Scientist: The target is the bacterial ribonuclease P protein component: MLPKAKRLNLSKDFKFVASGVKINTHNFKVMYKFKGEEEPLVGVAISKQNFKKAVDRNRAKRLCFEVLKKIYPSLKRGLNLVIMPRAQILQGSTDDLSLELGKINDIHKTD

The starting binder is: QSEAEKIAGLNREQRRLFDRFGLEYVPVVVDSPEEAAKQAYRMAAFQIDSPEELAEFKRLLEEVLRRFQ

Predicted structure:
């Protein structure tokens, strides 16, 4: 589970991140923007339109944070990142979802 | 009515509108009702895939904003 210090505060940070880059992937809608050289901050947005049952929203949120935890070590410093899962992610594996986000070259450290 | 009171009232009506559309709402720290509505629109646009639904949301949001200007 990601520490709270690594999580975006959407009420304070949404304006900044929403003015950044937007990318659609197969399982996610993504927005990100860089600020400074601090530790990456990550957040999850869950749409009730995609997940009508509360139990499914909770499952989707947990899955998203597991994926974010897995990719976190590779994220560039200064990154502010929000992901929004599409409905189909409940059928996906953490490994496949992590690889999907791993293909967004701009947010990951180079070797 | 102070700017802070206008923003608080607008946030309440925006939450109701988001609930109507089945959207997740987080009130954003802003300095004006106009900025609050701008950020609400961006938040809804992130969540709504249908252009027709987004257009209807925008129309209703503008109507709500006028009540706090």
């Amino acid at each position: 589970m990601l520490p709270k210090a690594k999580r975006l505060n959407l009420s304070k940070d949404f304006k900044f991140v929403a003015s950044g880059v937007k990318i659609n992937t197969h399982n996610f809608k993504v927005m990100y923007k860089f600020k400074g050289e601090e530790e990456p901050l990550v957040g999850v947005a869950i749409s009730k339109q995609n997940f009508k049952k509360a139990v499914d929203r909770n499952r989707a949120k947990r899955l998203c944070f597991e994926v974010l935890k897995k990719i976190y070590p590779s994220l560039k410093r200064g990154l502010n990142l929000v992901i929004m899962p599409r409905a189909q992610i409940l059928q996906g594996s953490t490994d496949d979802l992590s690889l999907e986000l791993g293909k967004i070259n701009d947010i990951h450290k180079t070797d | 009515q102070s700017e802070a009171e206008k923003i608080a009232g607008l946030n309440r009506e925006q939450r109701r509108l988001f609930d109507r559309f089945g959207l997740e709402y987080v009130p954003v720290v802003v300095d004006s009702p106009e900025e609050a509505a701008k950020q609400a629109y961006r938040m809804a646009a992130f969540q709504i895939d249908s252009p027709e639904e987004l257009a209807e949301f925008k129309r209703l949001l503008e109507e709500v904003l006028r009540r706090f200007q």

Colleague: All structures and binding effects here are computed, and only experiments could confirm them.

Scientist: The first variant has binder edits R42H and E53N. R42, in helix 2, contacts target F14, A18 and S19, and E53, in helix 3, hydrogen-bonds to target Q49. What happens?

Colleague: It comes out behind in the prediction, with no reliable placement on the target. The shorter side chains may not reach those partners, but neither edit is tested alone. The starting binder remains the working design.

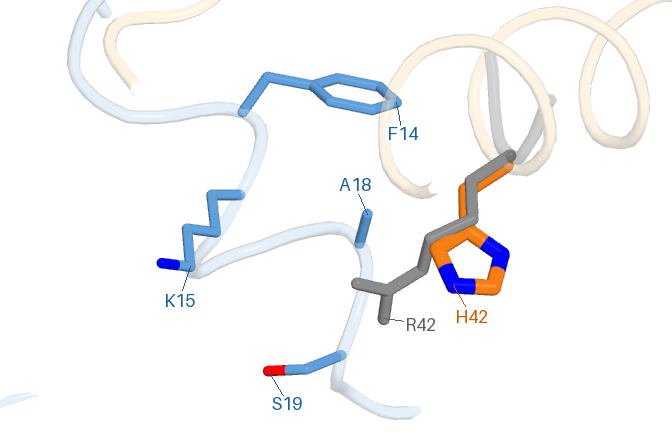
R42H beside target F14, K15, A18 and S19, with the old side chain gray, the new one orange and target residues blue. In every panel, a dashed line is a polar contact in that particular model; a bond that most other predictions lack is treated as absent in the text.

Scientist: What about E24N with I48M, both in loops? E24 only grazes target I46 and K48, and I48 grazes target K29 and Q49.

Colleague: The pair comes out far ahead in the prediction and is carried forward. N24 hydrogen-bonds to the backbone of target I46 and rests against K48, while M48's backbone bonds to target K29. The short amide may suit the target's exposed backbone, though either edit could supply the gain.

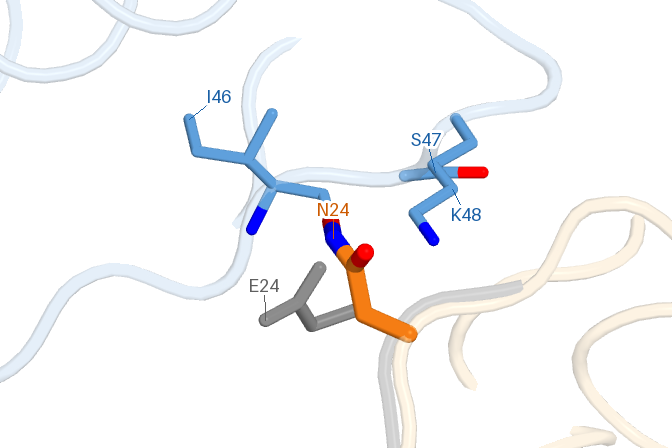
E24N with target I46, S47 and K48.

Scientist: Next are N24E, V29E, Q39L and R42A. N24 has that new bond, and loop residue V29 pairs backbones with target S11. In helix 2, Q39 contacts target K15, and R42 contacts target F14, A18 and S19.

Colleague: The set is predicted to be harmful. E24 loses the bond to target I46, and binder P27 and E29 no longer bond to target S11. L39 still meets target K15, but A42 reaches only F14. Weaker loop anchoring may be the cost.

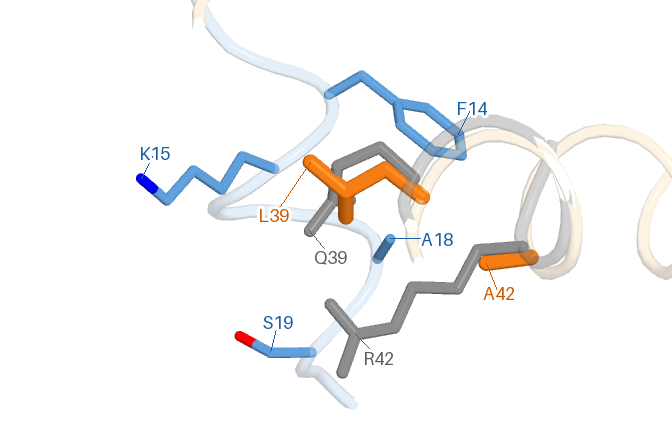
R42A and Q39L near target F14, K15, A18 and S19.

Scientist: And F21H, F46L, Q47V and D49E? F21's backbone, in helix 1, bonds to target Q49. In helix 2, F46 lies against target K29, V30, M31, V82 and M84, and Q47 against target M84. Loop residue D49 forms salt bridges with target K29 and R86.

Colleague: This variant falls far behind in the prediction and finds no dependable position. Leucine may cover the target's strands too poorly, but the other edits could matter as much.

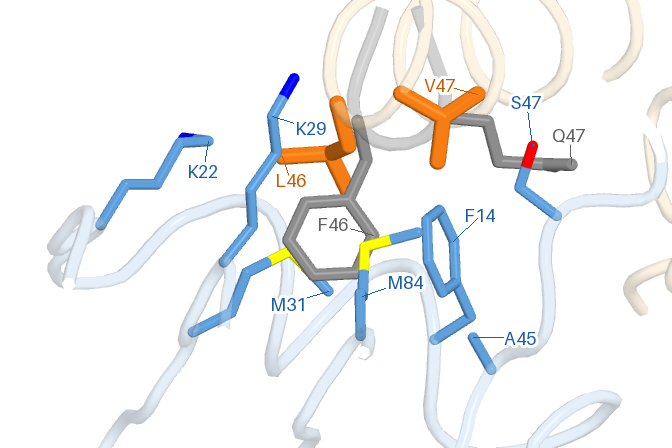
F46L and Q47V with target residues including K29, M31 and M84.

Scientist: Suppose F46L comes with L23N instead, changing a loop residue that leans on target Q49?

Colleague: That is predicted to be very harmful too, again without a trustworthy complex. Both variants lose the aromatic ring at binder position 46, which suggests it matters, although L23N also removes a nonpolar side chain.

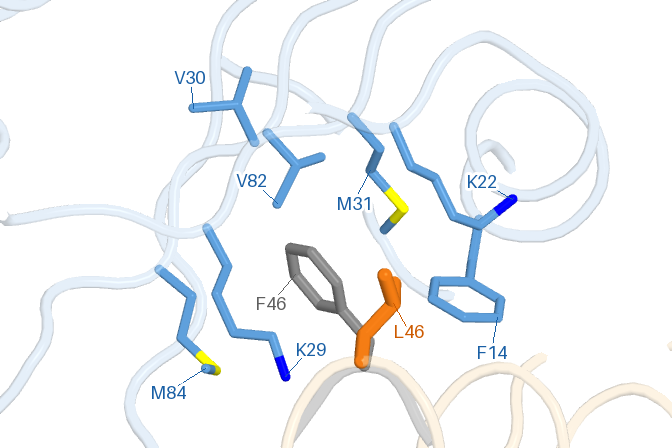
F46L, overlaid on the earlier design's pose, with target K29, V30, M31, V82 and M84.

Scientist: How does V28L fare alone? That loop valine sits against target F14.

Colleague: It comes out far behind in the prediction. L28 touches target S11 and F14, but binder P27 and V29 lose their backbone bonds to S11, and binder V26 leaves target L10. The larger side chain probably pushes the loop out of place.

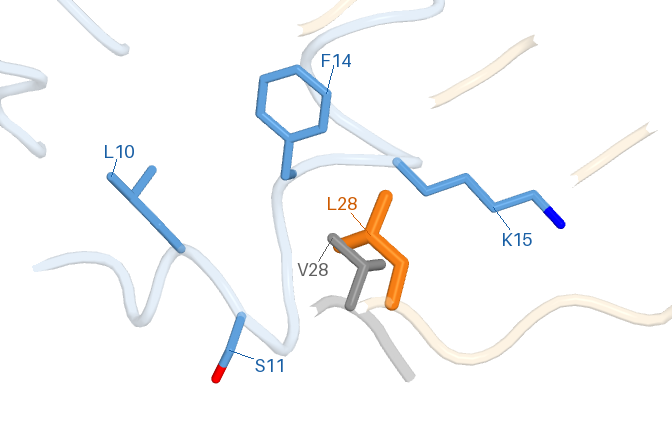
V28L among target L10, S11, F14 and K15.

Scientist: Now take F21Y, L23V, V29T and E35D. F21 and L23 meet target Q49, V29 bonds to target S11, and E35, in helix 2, has a salt bridge with target K15.

Colleague: Together they are predicted to be very harmful. Y21 and D35 keep the backbone bond and salt bridge, V23 has no lasting contact, and T29's backbone bonds to target K15 instead. These modest shifts don't explain so large a drop.

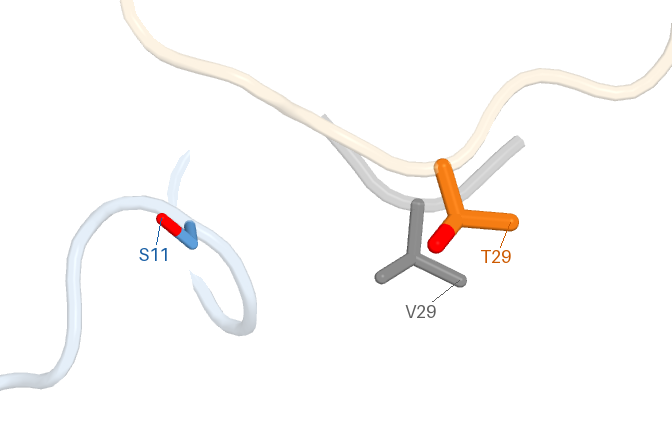
V29T beside target S11.

Scientist: What of Q39L, R42E, M43Y and F46W, all in helix 2? Q39 meets target K15, R42 and M43 touch target F14, and F46 covers the strands around target M31.

Colleague: This variant comes out ahead in the prediction and becomes the working design. L39 contacts target F14 and K15, and Y43 spans target F14 and M31. W46 extends to target K22 and hydrogen-bonds to the backbone of V30, which phenylalanine's ring cannot do. Fuller coverage of this largely nonpolar patch plausibly helps. E42 has no stable contact, so R42's contacts are dispensable in this combination.

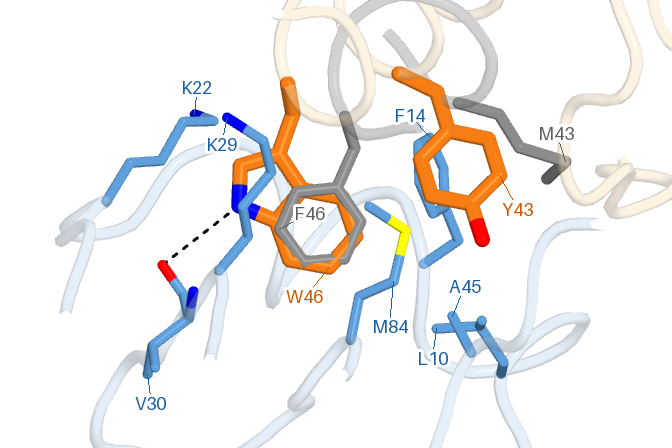
F46W and M43Y with target residues including F14, K22, V30 and M84.

Scientist: And P27K? The loop proline's backbone bonds to target S11.

Colleague: The edit is predicted to be helpful, so it stays. K27 keeps that bond, while binder V26 gains contact with target F14 and binder W46 with target A45. The lysine finds no new partner, so releasing proline's backbone constraint may let the loop settle better.

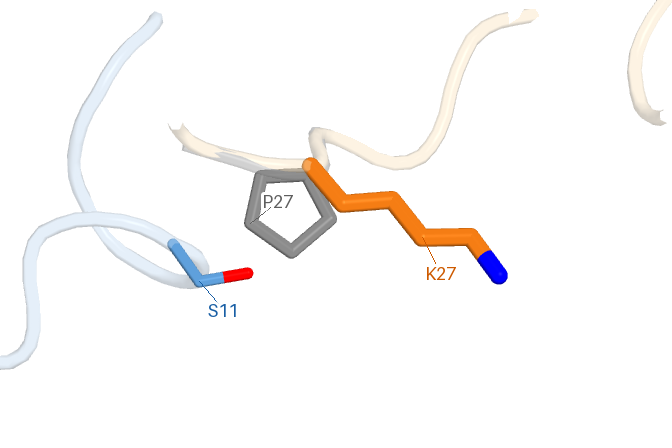
P27K next to target S11.

Scientist: What does D49P do, at the aspartate that pairs with target K29 and R86?

Colleague: The prediction puts it far behind. P49 merely brushes target Q49, and both salt bridges vanish, along with binder W46's bond to target V30 and binder K27's to target S11. Losing the negative charge and stiffening the loop probably both contribute.

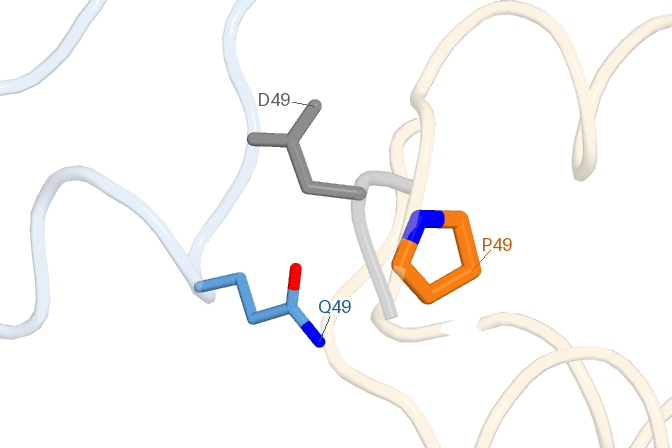
D49P near target Q49, with the old binder overlaid on the new pose.

Scientist: Consider N24E with W46F. N24 touches target A45 and bonds to the backbone of I46, and W46 bonds to the backbone of target V30.

Colleague: The two are predicted to be very harmful. E24 only skims target I46 and K48. F46 still covers the strands and its backbone bonds to target K29, but it misses K22, A45 and the V30 bond. Either loss could be responsible.

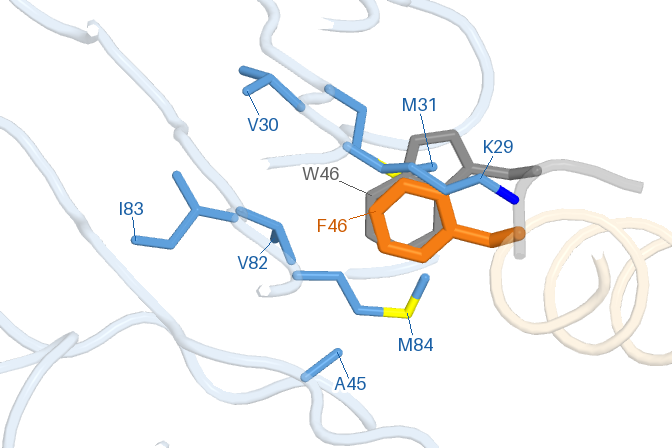
W46F with target residues including K29, V30, M31 and A45.

Scientist: Then what about W46F alone, with the tryptophan's same contacts at stake?

Colleague: It also comes out far behind in the prediction, which isolates tryptophan's value in this design. F46 makes the same contacts as in the previous variant, and binder G22 loses its backbone pairing with target K48. The larger ring and its NH donor seem to help seat the whole binder.

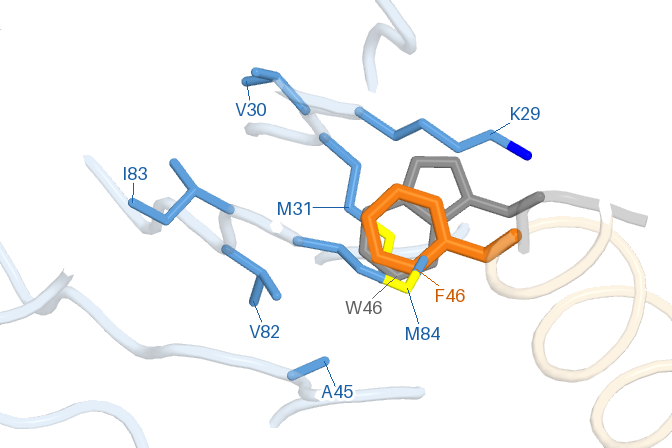
W46F alone, with target residues including V30, M31, V82 and M84.

Scientist: How about L23I, Y43R, Q47E and E53G? L23 lightly touches target S47 and Q49, Y43 spans target F14 and M31, Q47 meets target M84, and E53 bonds to target Q49.

Colleague: The combination is predicted to be very harmful. E47 gains hydrogen bonds to target K29 and S47, but R43 loses target M31, and I23 and G53 hold no contact. The new polar bonds apparently cannot offset the losses, and glycine may also loosen helix 3.

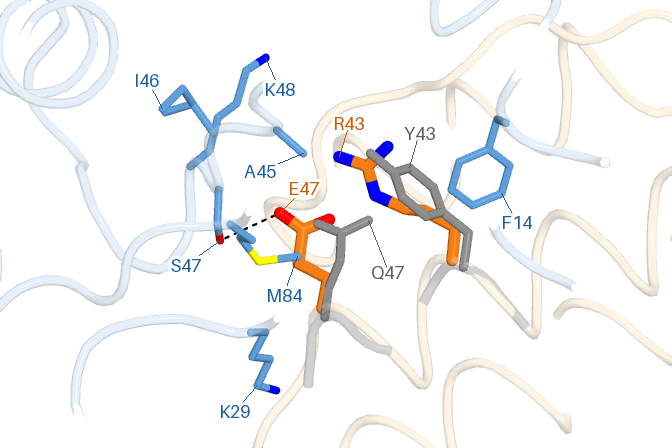
Q47E and Y43R with target residues including F14, K29, S47 and M84.

Scientist: And Y43A with Q47I, at the residues facing target F14, M31 and M84?

Colleague: That variant lands far behind in the prediction, with no credible binding arrangement. Alanine likely leaves a gap where the ring was, while branched isoleucine may fit poorly near target M84.

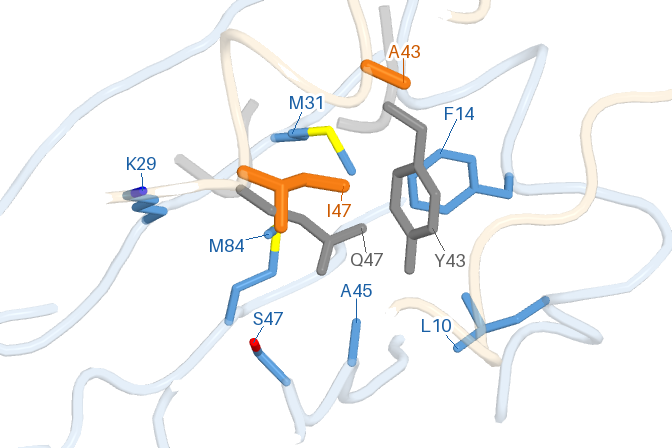
Q47I and Y43A with target residues including F14, M31 and M84.

Scientist: Next come V29T, Q47R, M48Q and E53L. V29's backbone now bonds to target K15, Q47 meets target M84, M48 grazes target K29, and E53 bonds to target Q49.

Colleague: They are predicted to be very harmful, and the binder's position is uncertain. Arginine could be repelled by this lysine-rich surface, and leucine cannot make E53's side-chain bond, but the cause is unresolved.

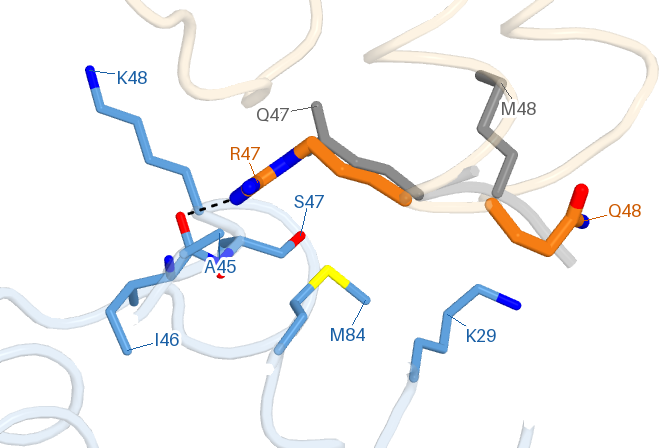
Q47R and M48Q with target residues including K29, S47 and M84.

Scientist: What happens with G22S and E53N? Loop residue G22 pairs backbones with target K48 and Q49, and E53 also bonds to that Q49.

Colleague: The prediction leaves this pair far behind, without a convincing complex. Glycine may allow a turn or close approach that serine cannot. However, E53N was also in the first variant, so G22S cannot be singled out.

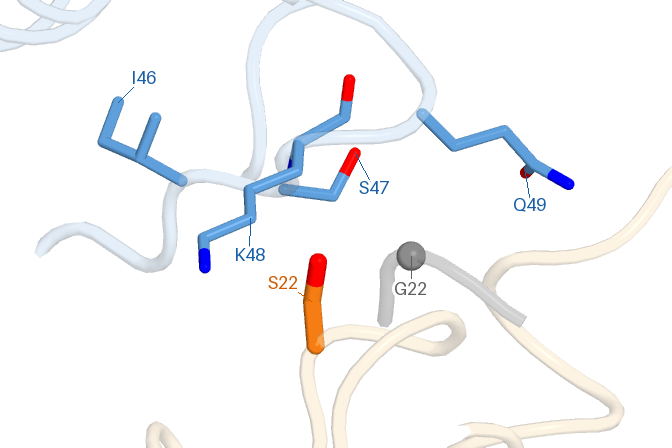
G22S, overlaid on the earlier design's pose, with target I46, S47, K48 and Q49.

Scientist: And F21A with K27F? F21 now only brushes target Q49, and K27's backbone bonds to target S11.

Colleague: These are predicted to be very harmful, with no reliable placement. The contacts say little about why. F21 may support the binder's own fold, or a bulky ring may disturb the loop.

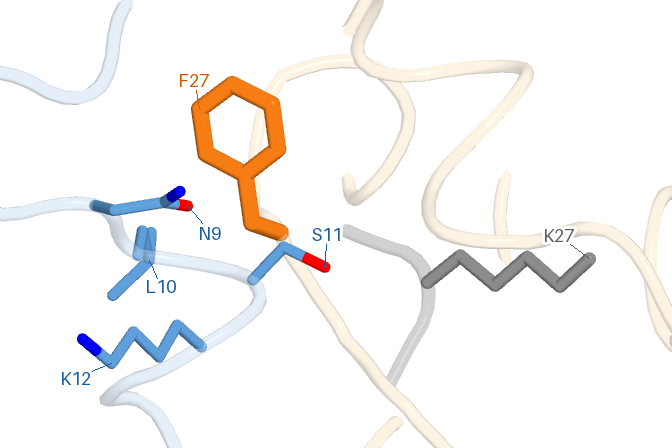
K27F, overlaid on the earlier design's pose, with target N9, L10, S11 and K12.

Scientist: What about Y43H, M48A, D49R and E53Q? Y43 contacts target F14 and M31, M48 grazes target K29, D49 pairs with target K29 and R86, and E53 bonds to target Q49.

Colleague: This variant comes out far behind in the prediction. H43 only grazes target N24, and the other new residues keep no steady contact. Putting a positive charge beside target K29 and R86 is a likely cost, as is uncovering target F14.

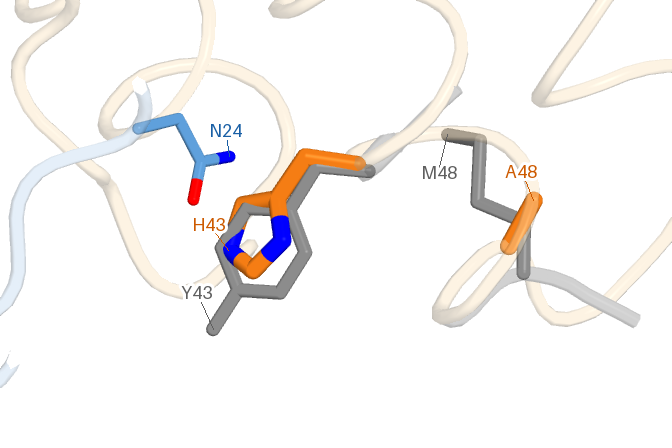
Y43H and M48A with target N24, the old binder overlaid on the new pose.

Scientist: Which design is best overall?

Colleague: The working design carrying E24N, P27K, Q39L, R42E, M43Y, F46W and I48M comes out far ahead of the start, with a confidently predicted interface. Its sequence is: QSEAEKIAGLNREQRRLFDRFGLNYVKVVVDSPEEAAKLAYEYAAWQMDSPEELAEFKRLLEEVLRRFQ

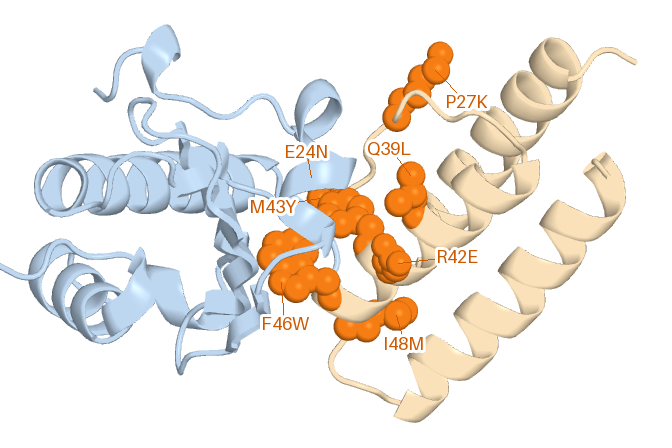
The final complex, with the target pale blue, the binder pale orange and side chains that differ from the start as orange spheres.

Scientist: So what does this target want from a binder?

Colleague: The predictions favor tryptophan at binder position 46, covering the strands around target M31 and M84 and bonding to V30's backbone. They favor aspartate at 49, facing target K29 and R86, a compact valine at 28 against target F14, and lysine over proline at 27.

Other preferences rest on combined edits. Binder L39 and Y43 cover target F14 with nonpolar surface, and Q47 meets target M84. Binder G22 and N24 hydrogen-bond to the backbone of the target's I46 to Q49 loop, and acidic E53 bonds to target Q49, while binder E35 pairs with target K15.

The predictions argue against smaller side chains at binder position 46, extra bulk at 28 and proline at 49. More tentatively, they disfavor replacing Y43, changing G22 or E53, and placing positive charge near the target's K29 and R86.